# Mutating a nanobody against the RRM domain of SR-related and CTD-associated factor 4

The starting design is a nanobody (VHH) that lies across a helix and a neighbouring strand in the RRM domain of human SR-related and CTD-associated factor 4.

Target sequence: TTLWVGQLDKRTTQQDVASLLEEFGPIESINMIPPRGCAYIVMVHRQDAYRALQKLSRGNYKVNQKSIKIAWALN

Starting nanobody: EVQLVESGGGVVQPGGSLRLSCAASGFTSIPLFMYWYRQAAGIERELIASISSRGVTHYVDSVKGRFTISRDNSENTMYLQMNSLRAEDTGLYYCAALIPTNPYTTRNYWGQGTLVTVSS

Modelled complex:
């Protein structure tokens, strides 16, 4: 199951995205899509992805001082 | 080609110590995170410790105070110092690393594992 994180500032790096998600568990992959201001993340463990979505979707979390959105990735 | 090679496993008595190493090669960027997992027979692999490129560490409760993860970025090597070993620590220990492959893509890689047996 893949997470989508959007509304990323242009300066956001793979390290920034990794740091956002590290508290939830190990990461399998990150794919940054700079033209769209987003990233796709696969967590090693499915339950960690669910916890990340639950927590990060319910607050005003920021990366590089810009509020992010998080959702399950589509297709 | 990215390669992770574990070493340092062996047979040890309860209360003993072992130091595991994981040598990483075949990449152009330092790993963002490195991990130790263990797998007992018939059980899924479990994450036991992690360390970031800046040295920030995390441990599961069952190993806190007994195991210490460290890394040497100049040698691209991670270590796990295991003290006060117990029978339940027996298992196959894997290293894993989250490594950028280009400015936009980062992937996790696994080693083949090193066996630790704690028995009297």
């Amino acid at each position: 199951t893949t997470l989508w994180v959007g509304q990323l500032d242009k300066r956001t790096t793979q390290q920034d995205v990794a740091s956002l998600l590290e508290e939830f568990g190990p990461i399998e992959s990150i794919n940054m899509i700079p033209p769209r201001g987003c990233a796709y993340i696969v967590m090693v463990h499915r339950q960690d992805a669910y916890r990340a979505l639950q927590k990060l979707s319910r607050g005003n979390y920021k990366v590089n001082q810009k509020s992010i959105k998080i959702a399950w990735a589509l297709n | 080609e990215v390669q992770l090679v574990e070493s340092g496993g062996g047979v040890v008595q309860p209360g003993g110590s072992l130091r595991l190493s994981c040598a990483a090669s075949g990449f152009t960027s330092i790993p963002l995170f490195m991990y130790w997992y263990r797998q007992a027979a018939g059980i899924e692999r479990e994450l036991i410790a992690s360390i970031s490129s800046r040295g920030v560490t995390h441990y599961v409760d069952s190993v806190k105070g007994r195991f210490t993860i460290s890394r040497d970025n100049s040698e691209n090597t991670m270590y796990l110092q295991m003290n006060s070993l117990r029978a339940e620590d027996t298992g196959l220990y894997y290293c894993a690393a989250l490594i950028p492959t280009n400015p936009y893509t980062t992937r996790n890689y696994w080693g083949q594992g090193t066996l630790v047996t704690v028995s009297s």

In the binder's CDR1, L32 and F33 rest against the target helix at Q15, A18 and E22. Its CDR3 runs along the target strand, making backbone hydrogen bonds with E28, I30 and M32, and also bonds to target Q14.

Numbering is sequential along each chain rather than by an antibody scheme, and all mutations are in the binder. The structures and binding outcomes here are predictions, with no affinity measurements behind them.

## Step 1: T106F and R107S

In CDR3, T106 hydrogen-bonds to target Q14 and I30, while R107 only grazes target E28 and S29. The double mutation is predicted to weaken binding greatly and is dropped. F106 touches Q14 and I30 without the hydrogen bonds, and S107 has no steady contact. Losing those bonds is a likely cause, though neither mutation is tested alone.

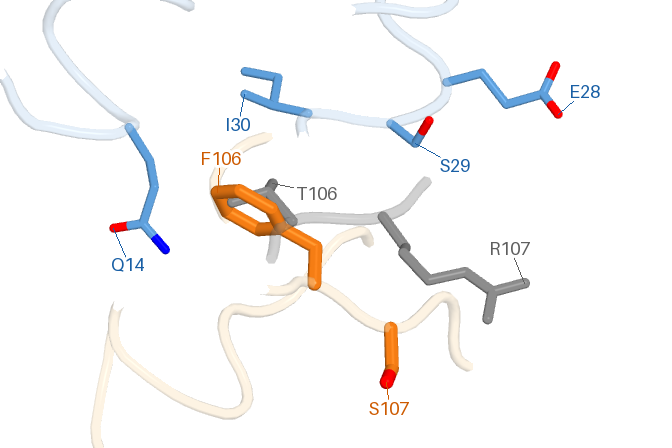
T106F and R107S near target Q14, E28, S29 and I30, with old side chains gray, new ones orange and target residues blue. In every panel, a dashed line is a polar contact in that particular model; the discussion ignores those that don't recur across predictions.

## Step 2: P103R and T106S

The backbone of P103 bonds to target Q14, as does T106. Changing both leaves predicted binding about the same, so the starting design stays. R103 keeps the backbone bond, while S106 gives up Q14 and bonds to the backbone of target I30. Gains and losses may roughly cancel.

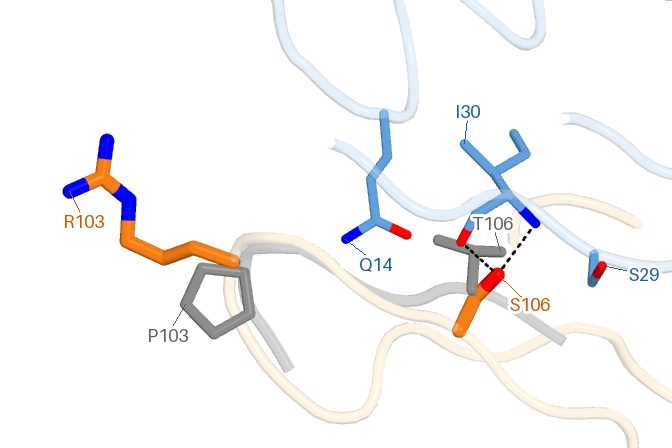
P103R and T106S beside target Q14, S29 and I30.

## Step 3: L98N

L98, early in CDR3, leans against target I27. Asparagine comes out ahead in the prediction, and this becomes the working design. N98 hydrogen-bonds to the backbone of target E28, which plausibly helps secure CDR3 to the strand in this setting. Binder F33 also gains contact with target P26 and I27.

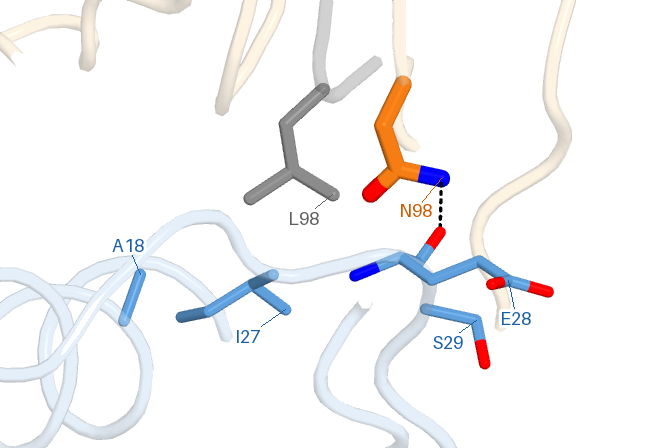
L98N with target A18, I27, E28 and S29.

## Step 4: T106W

T106 now holds the backbone of target I30 through both its side chain and its own backbone. Tryptophan falls far behind in the prediction and is discarded. W106 lies against target S29 and I30 with neither bond, suggesting that a bulky ring is a poor substitute for a compact polar group here.

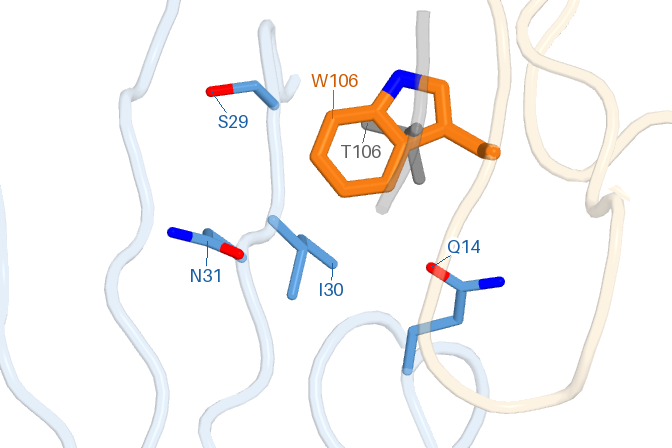
T106W among target Q14, S29, I30 and N31.

## Step 5: R54H and V56K

In CDR2, R54 forms a salt bridge with target E22 and a hydrogen bond to target S19, while V56 touches E22. Predicted binding weakens sharply, and the pair is rejected. H54 contacts target Q15 instead, and K56 touches E22 without replacing the salt bridge. Losing a polar partner for E22 may be responsible, but the lysine could share the blame.

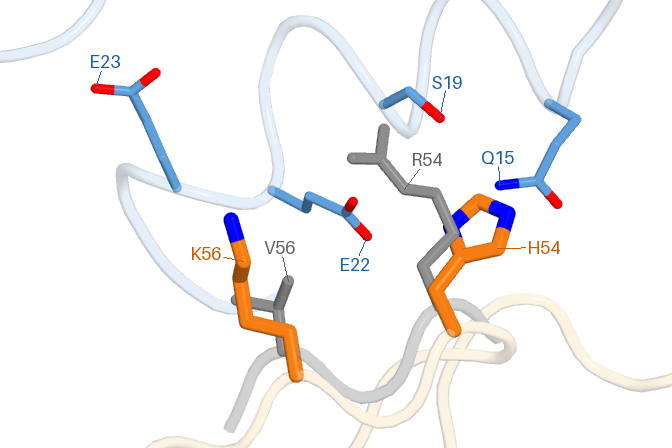
R54H and V56K facing target Q15, S19, E22 and E23.

## Step 6: N102Y

N102 in CDR3 bonds to target Q14 through its backbone. Tyrosine comes out about level in the prediction and is not adopted. Y102 has no lasting contact, but binder L32 and T106 now touch Q14, perhaps compensating.

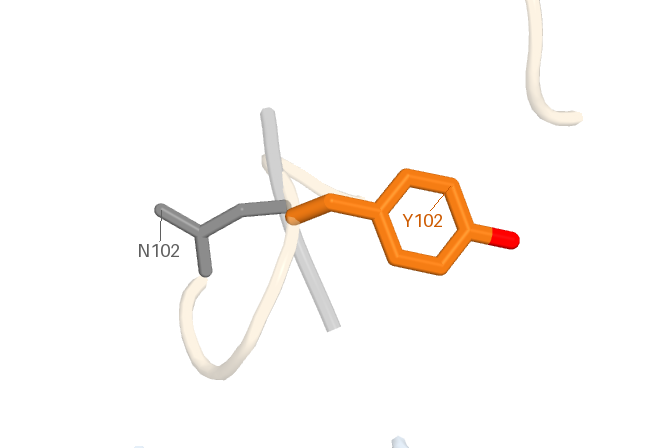
N102Y, with no target residue near enough to draw.

## Step 7: P100L

P100 in CDR3 sits against target Q14. The mutation is predicted to weaken binding, so proline stays. L100 scarcely reaches Q14, and CDR1 loses contact with target Q15, E22 and P26 while gaining other partners. The rigid proline ring may hold a loop shape that also helps seat CDR1.

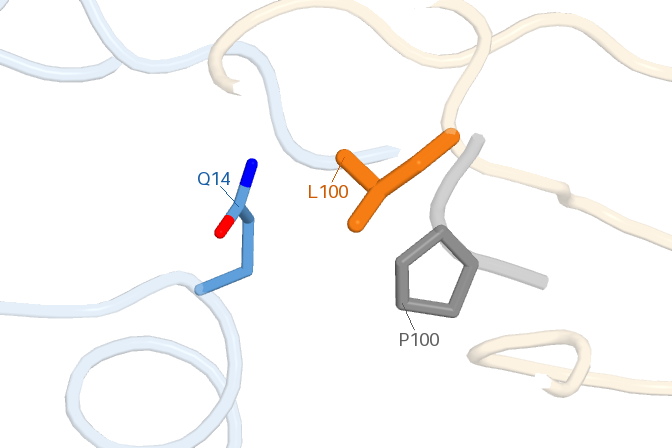
P100L next to target Q14.

## Step 8: Y35N

In the working design, Y35 of CDR1 hydrogen-bonds to the backbone of target I27. Asparagine comes out behind in the prediction and is set aside. N35 makes no steady contact, probably because it is too short to span the gap.

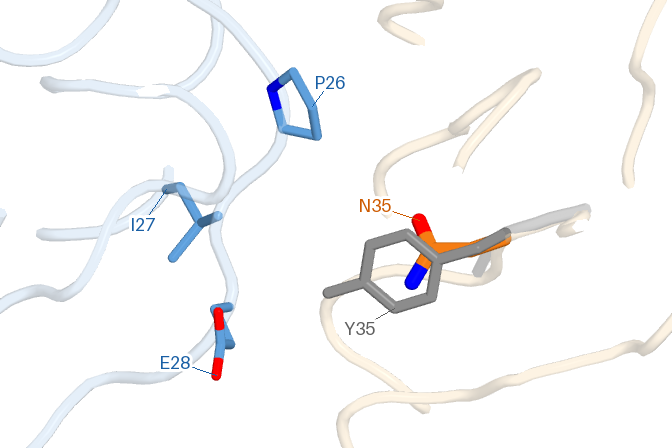
Y35N near target P26, I27 and E28.

## Step 9: H58Q

H58 in CDR2 bonds to the backbone of target E22 and covers target G25 and P26. Predicted binding weakens with glutamine, so histidine remains. Q58 still touches G25 and P26, which points to the missing hydrogen bond as the likely cost.

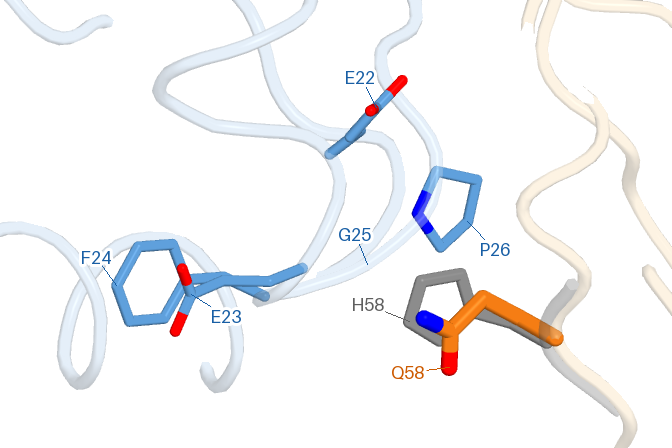
H58Q alongside target residues E22 to P26.

## Step 10: F33W

F33 lies on target E22, P26 and I27, where the helix gives way to a loop. Tryptophan is predicted to strengthen binding and joins L98N in the working design. W33 keeps those contacts and adds target G25, while binder Y35 and S50 settle against P26. The larger ring appears to fill this junction better.

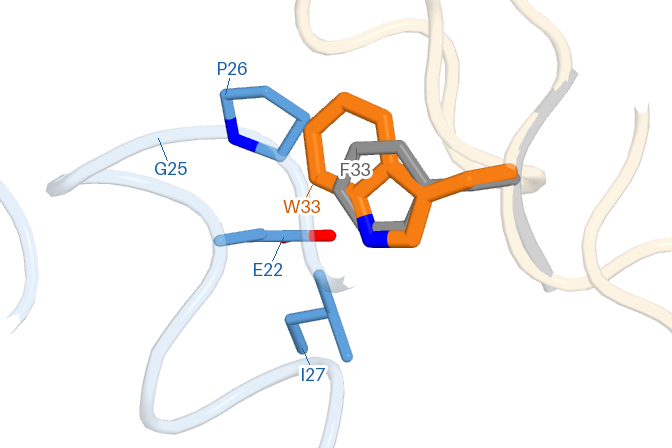
F33W against target E22, G25, P26 and I27.

## Step 11: T105L

T105 in CDR3 makes a backbone hydrogen bond to target Q14. The prediction is essentially unchanged, and threonine is kept. L105 preserves the bond, which needs no particular side chain, and touches target N31 to no evident benefit.

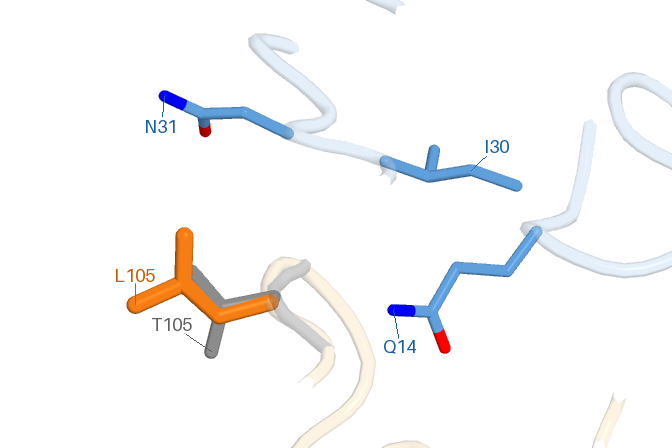
T105L with target Q14, I30 and N31.

## Step 12: R54T

R54 still bonds to target S19 and pairs its charge with target E22. Threonine roughly ties in the prediction and is not carried forward. T54 hydrogen-bonds to E22, so a neutral partner seems able to stand in for the salt bridge. H54 in step 5 offers neither interaction.

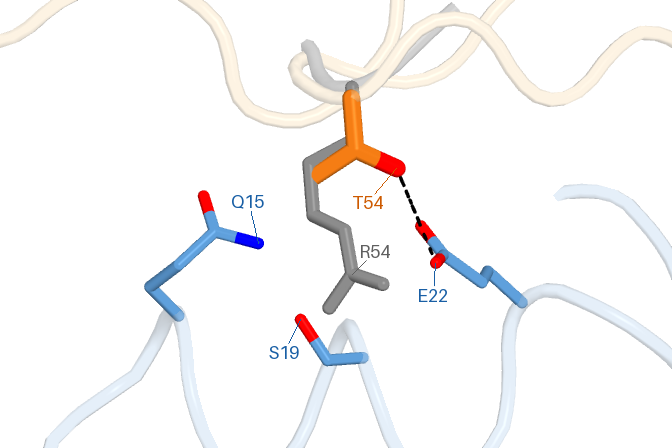
R54T near target Q15, S19 and E22.

## Step 13: S53N and V56I

In CDR2, S53 hydrogen-bonds to target Q15 and V56 touches target E22. Predicted binding holds about steady, leaving the working design as it is. N53 and I56 make the same contacts as their predecessors, which probably explains the tolerance.

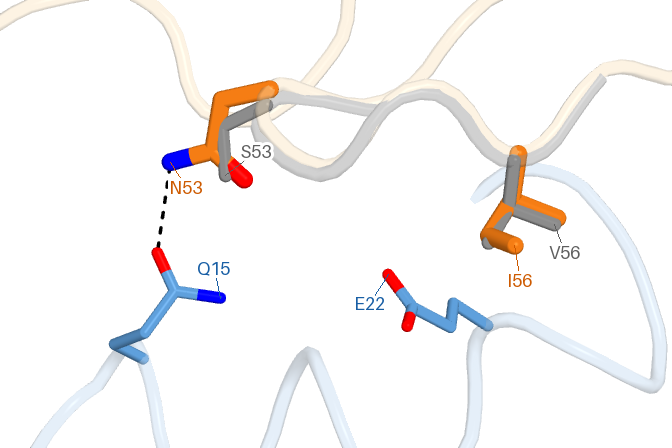
S53N and V56I beside target Q15 and E22.

## Step 14: N98L and T106S

N98 bonds to the target backbone at E28, and T106 does so at I30. This pair comes out far behind in the prediction and is dropped. L98 returns to target I27 without the E28 bond. S106 keeps the backbone pairing with I30, but its side chain bonds to target Q14 instead. Releasing both side-chain holds on the strand may be what costs so much.

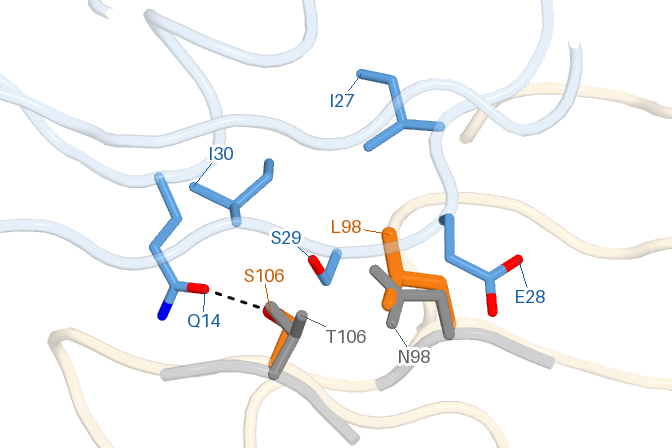
N98L and T106S with target Q14 and I27 to I30.

## Step 15: N98L and T106N

The same residues, bonded to target E28 and I30, now become leucine and asparagine. The combination is predicted to strengthen binding and becomes the working design. L98 lies along target I27, E28 and S29. N106 loses the backbone pairing, but its side chain bonds to both target Q14 and the I30 backbone.

Only position 106 differs from step 14, so the prediction clearly prefers asparagine to serine alongside L98. The amide probably bridges partners that the shorter hydroxyl reaches only one at a time. Whether restoring leucine itself helps is untested.

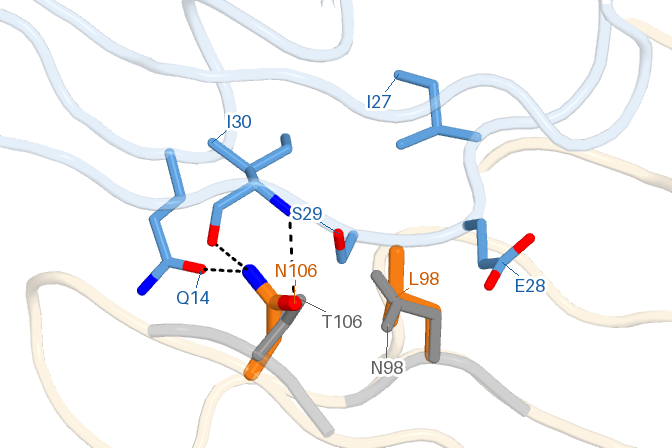
N98L and T106N with target Q14 and I27 to I30.

## Step 16: W33I

W33 spans target E22, G25, P26 and I27. Isoleucine comes out behind in the prediction, so tryptophan stays. I33 reaches only I27, and binder Y35 and S50 lose contact with P26, consistent with this surface needing a broad ring.

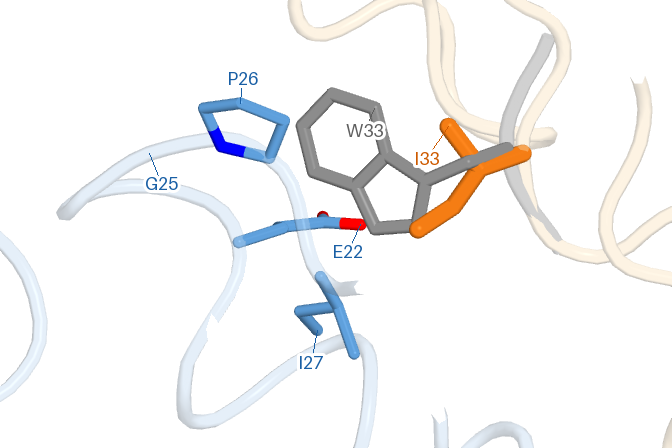
W33I near target E22, G25, P26 and I27.

## The resulting design: F33W and T106N

The best design is that of step 15, which comes out far ahead of the start in the prediction and has a confidently modelled interface. It carries F33W and T106N, with position 98 back at leucine.

Final nanobody: EVQLVESGGGVVQPGGSLRLSCAASGFTSIPLWMYWYRQAAGIERELIASISSRGVTHYVDSVKGRFTISRDNSENTMYLQMNSLRAEDTGLYYCAALIPTNPYTNRNYWGQGTLVTVSS

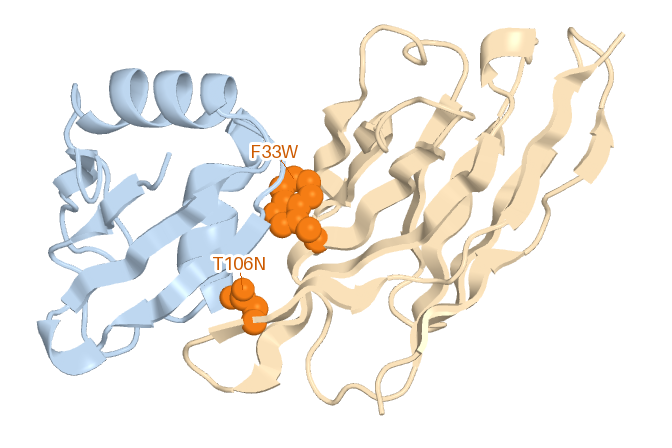
The final complex, with the target pale blue, the binder pale orange and the side chains of W33 and N106 as orange spheres.

## What this target wants from a binder

The predictions favor broad coverage of the target surface from E22 to I27. Tryptophan at binder position 33 does better than phenylalanine or isoleucine, supported by Y35 and H58, whose side chains reach the target backbone.

Along the target strand, they favor a side-chain hydrogen bond to the backbone from binder position 98 or 106. N98 helps alongside T106, while the best combination tried is L98 with N106 linking target Q14 and I30. Target E22 appears to want a polar partner at binder position 54, where arginine and threonine both serve. Binder positions 53, 102, 103 and 105 tolerate the mutations tried, without predicted gain.

The predictions argue against aromatic residues at 106, replacing P100 with leucine, and giving up the hydrogen bonds of Y35 or H58. They also disfavor L98 with S106 in the W33 design, and H54 together with K56.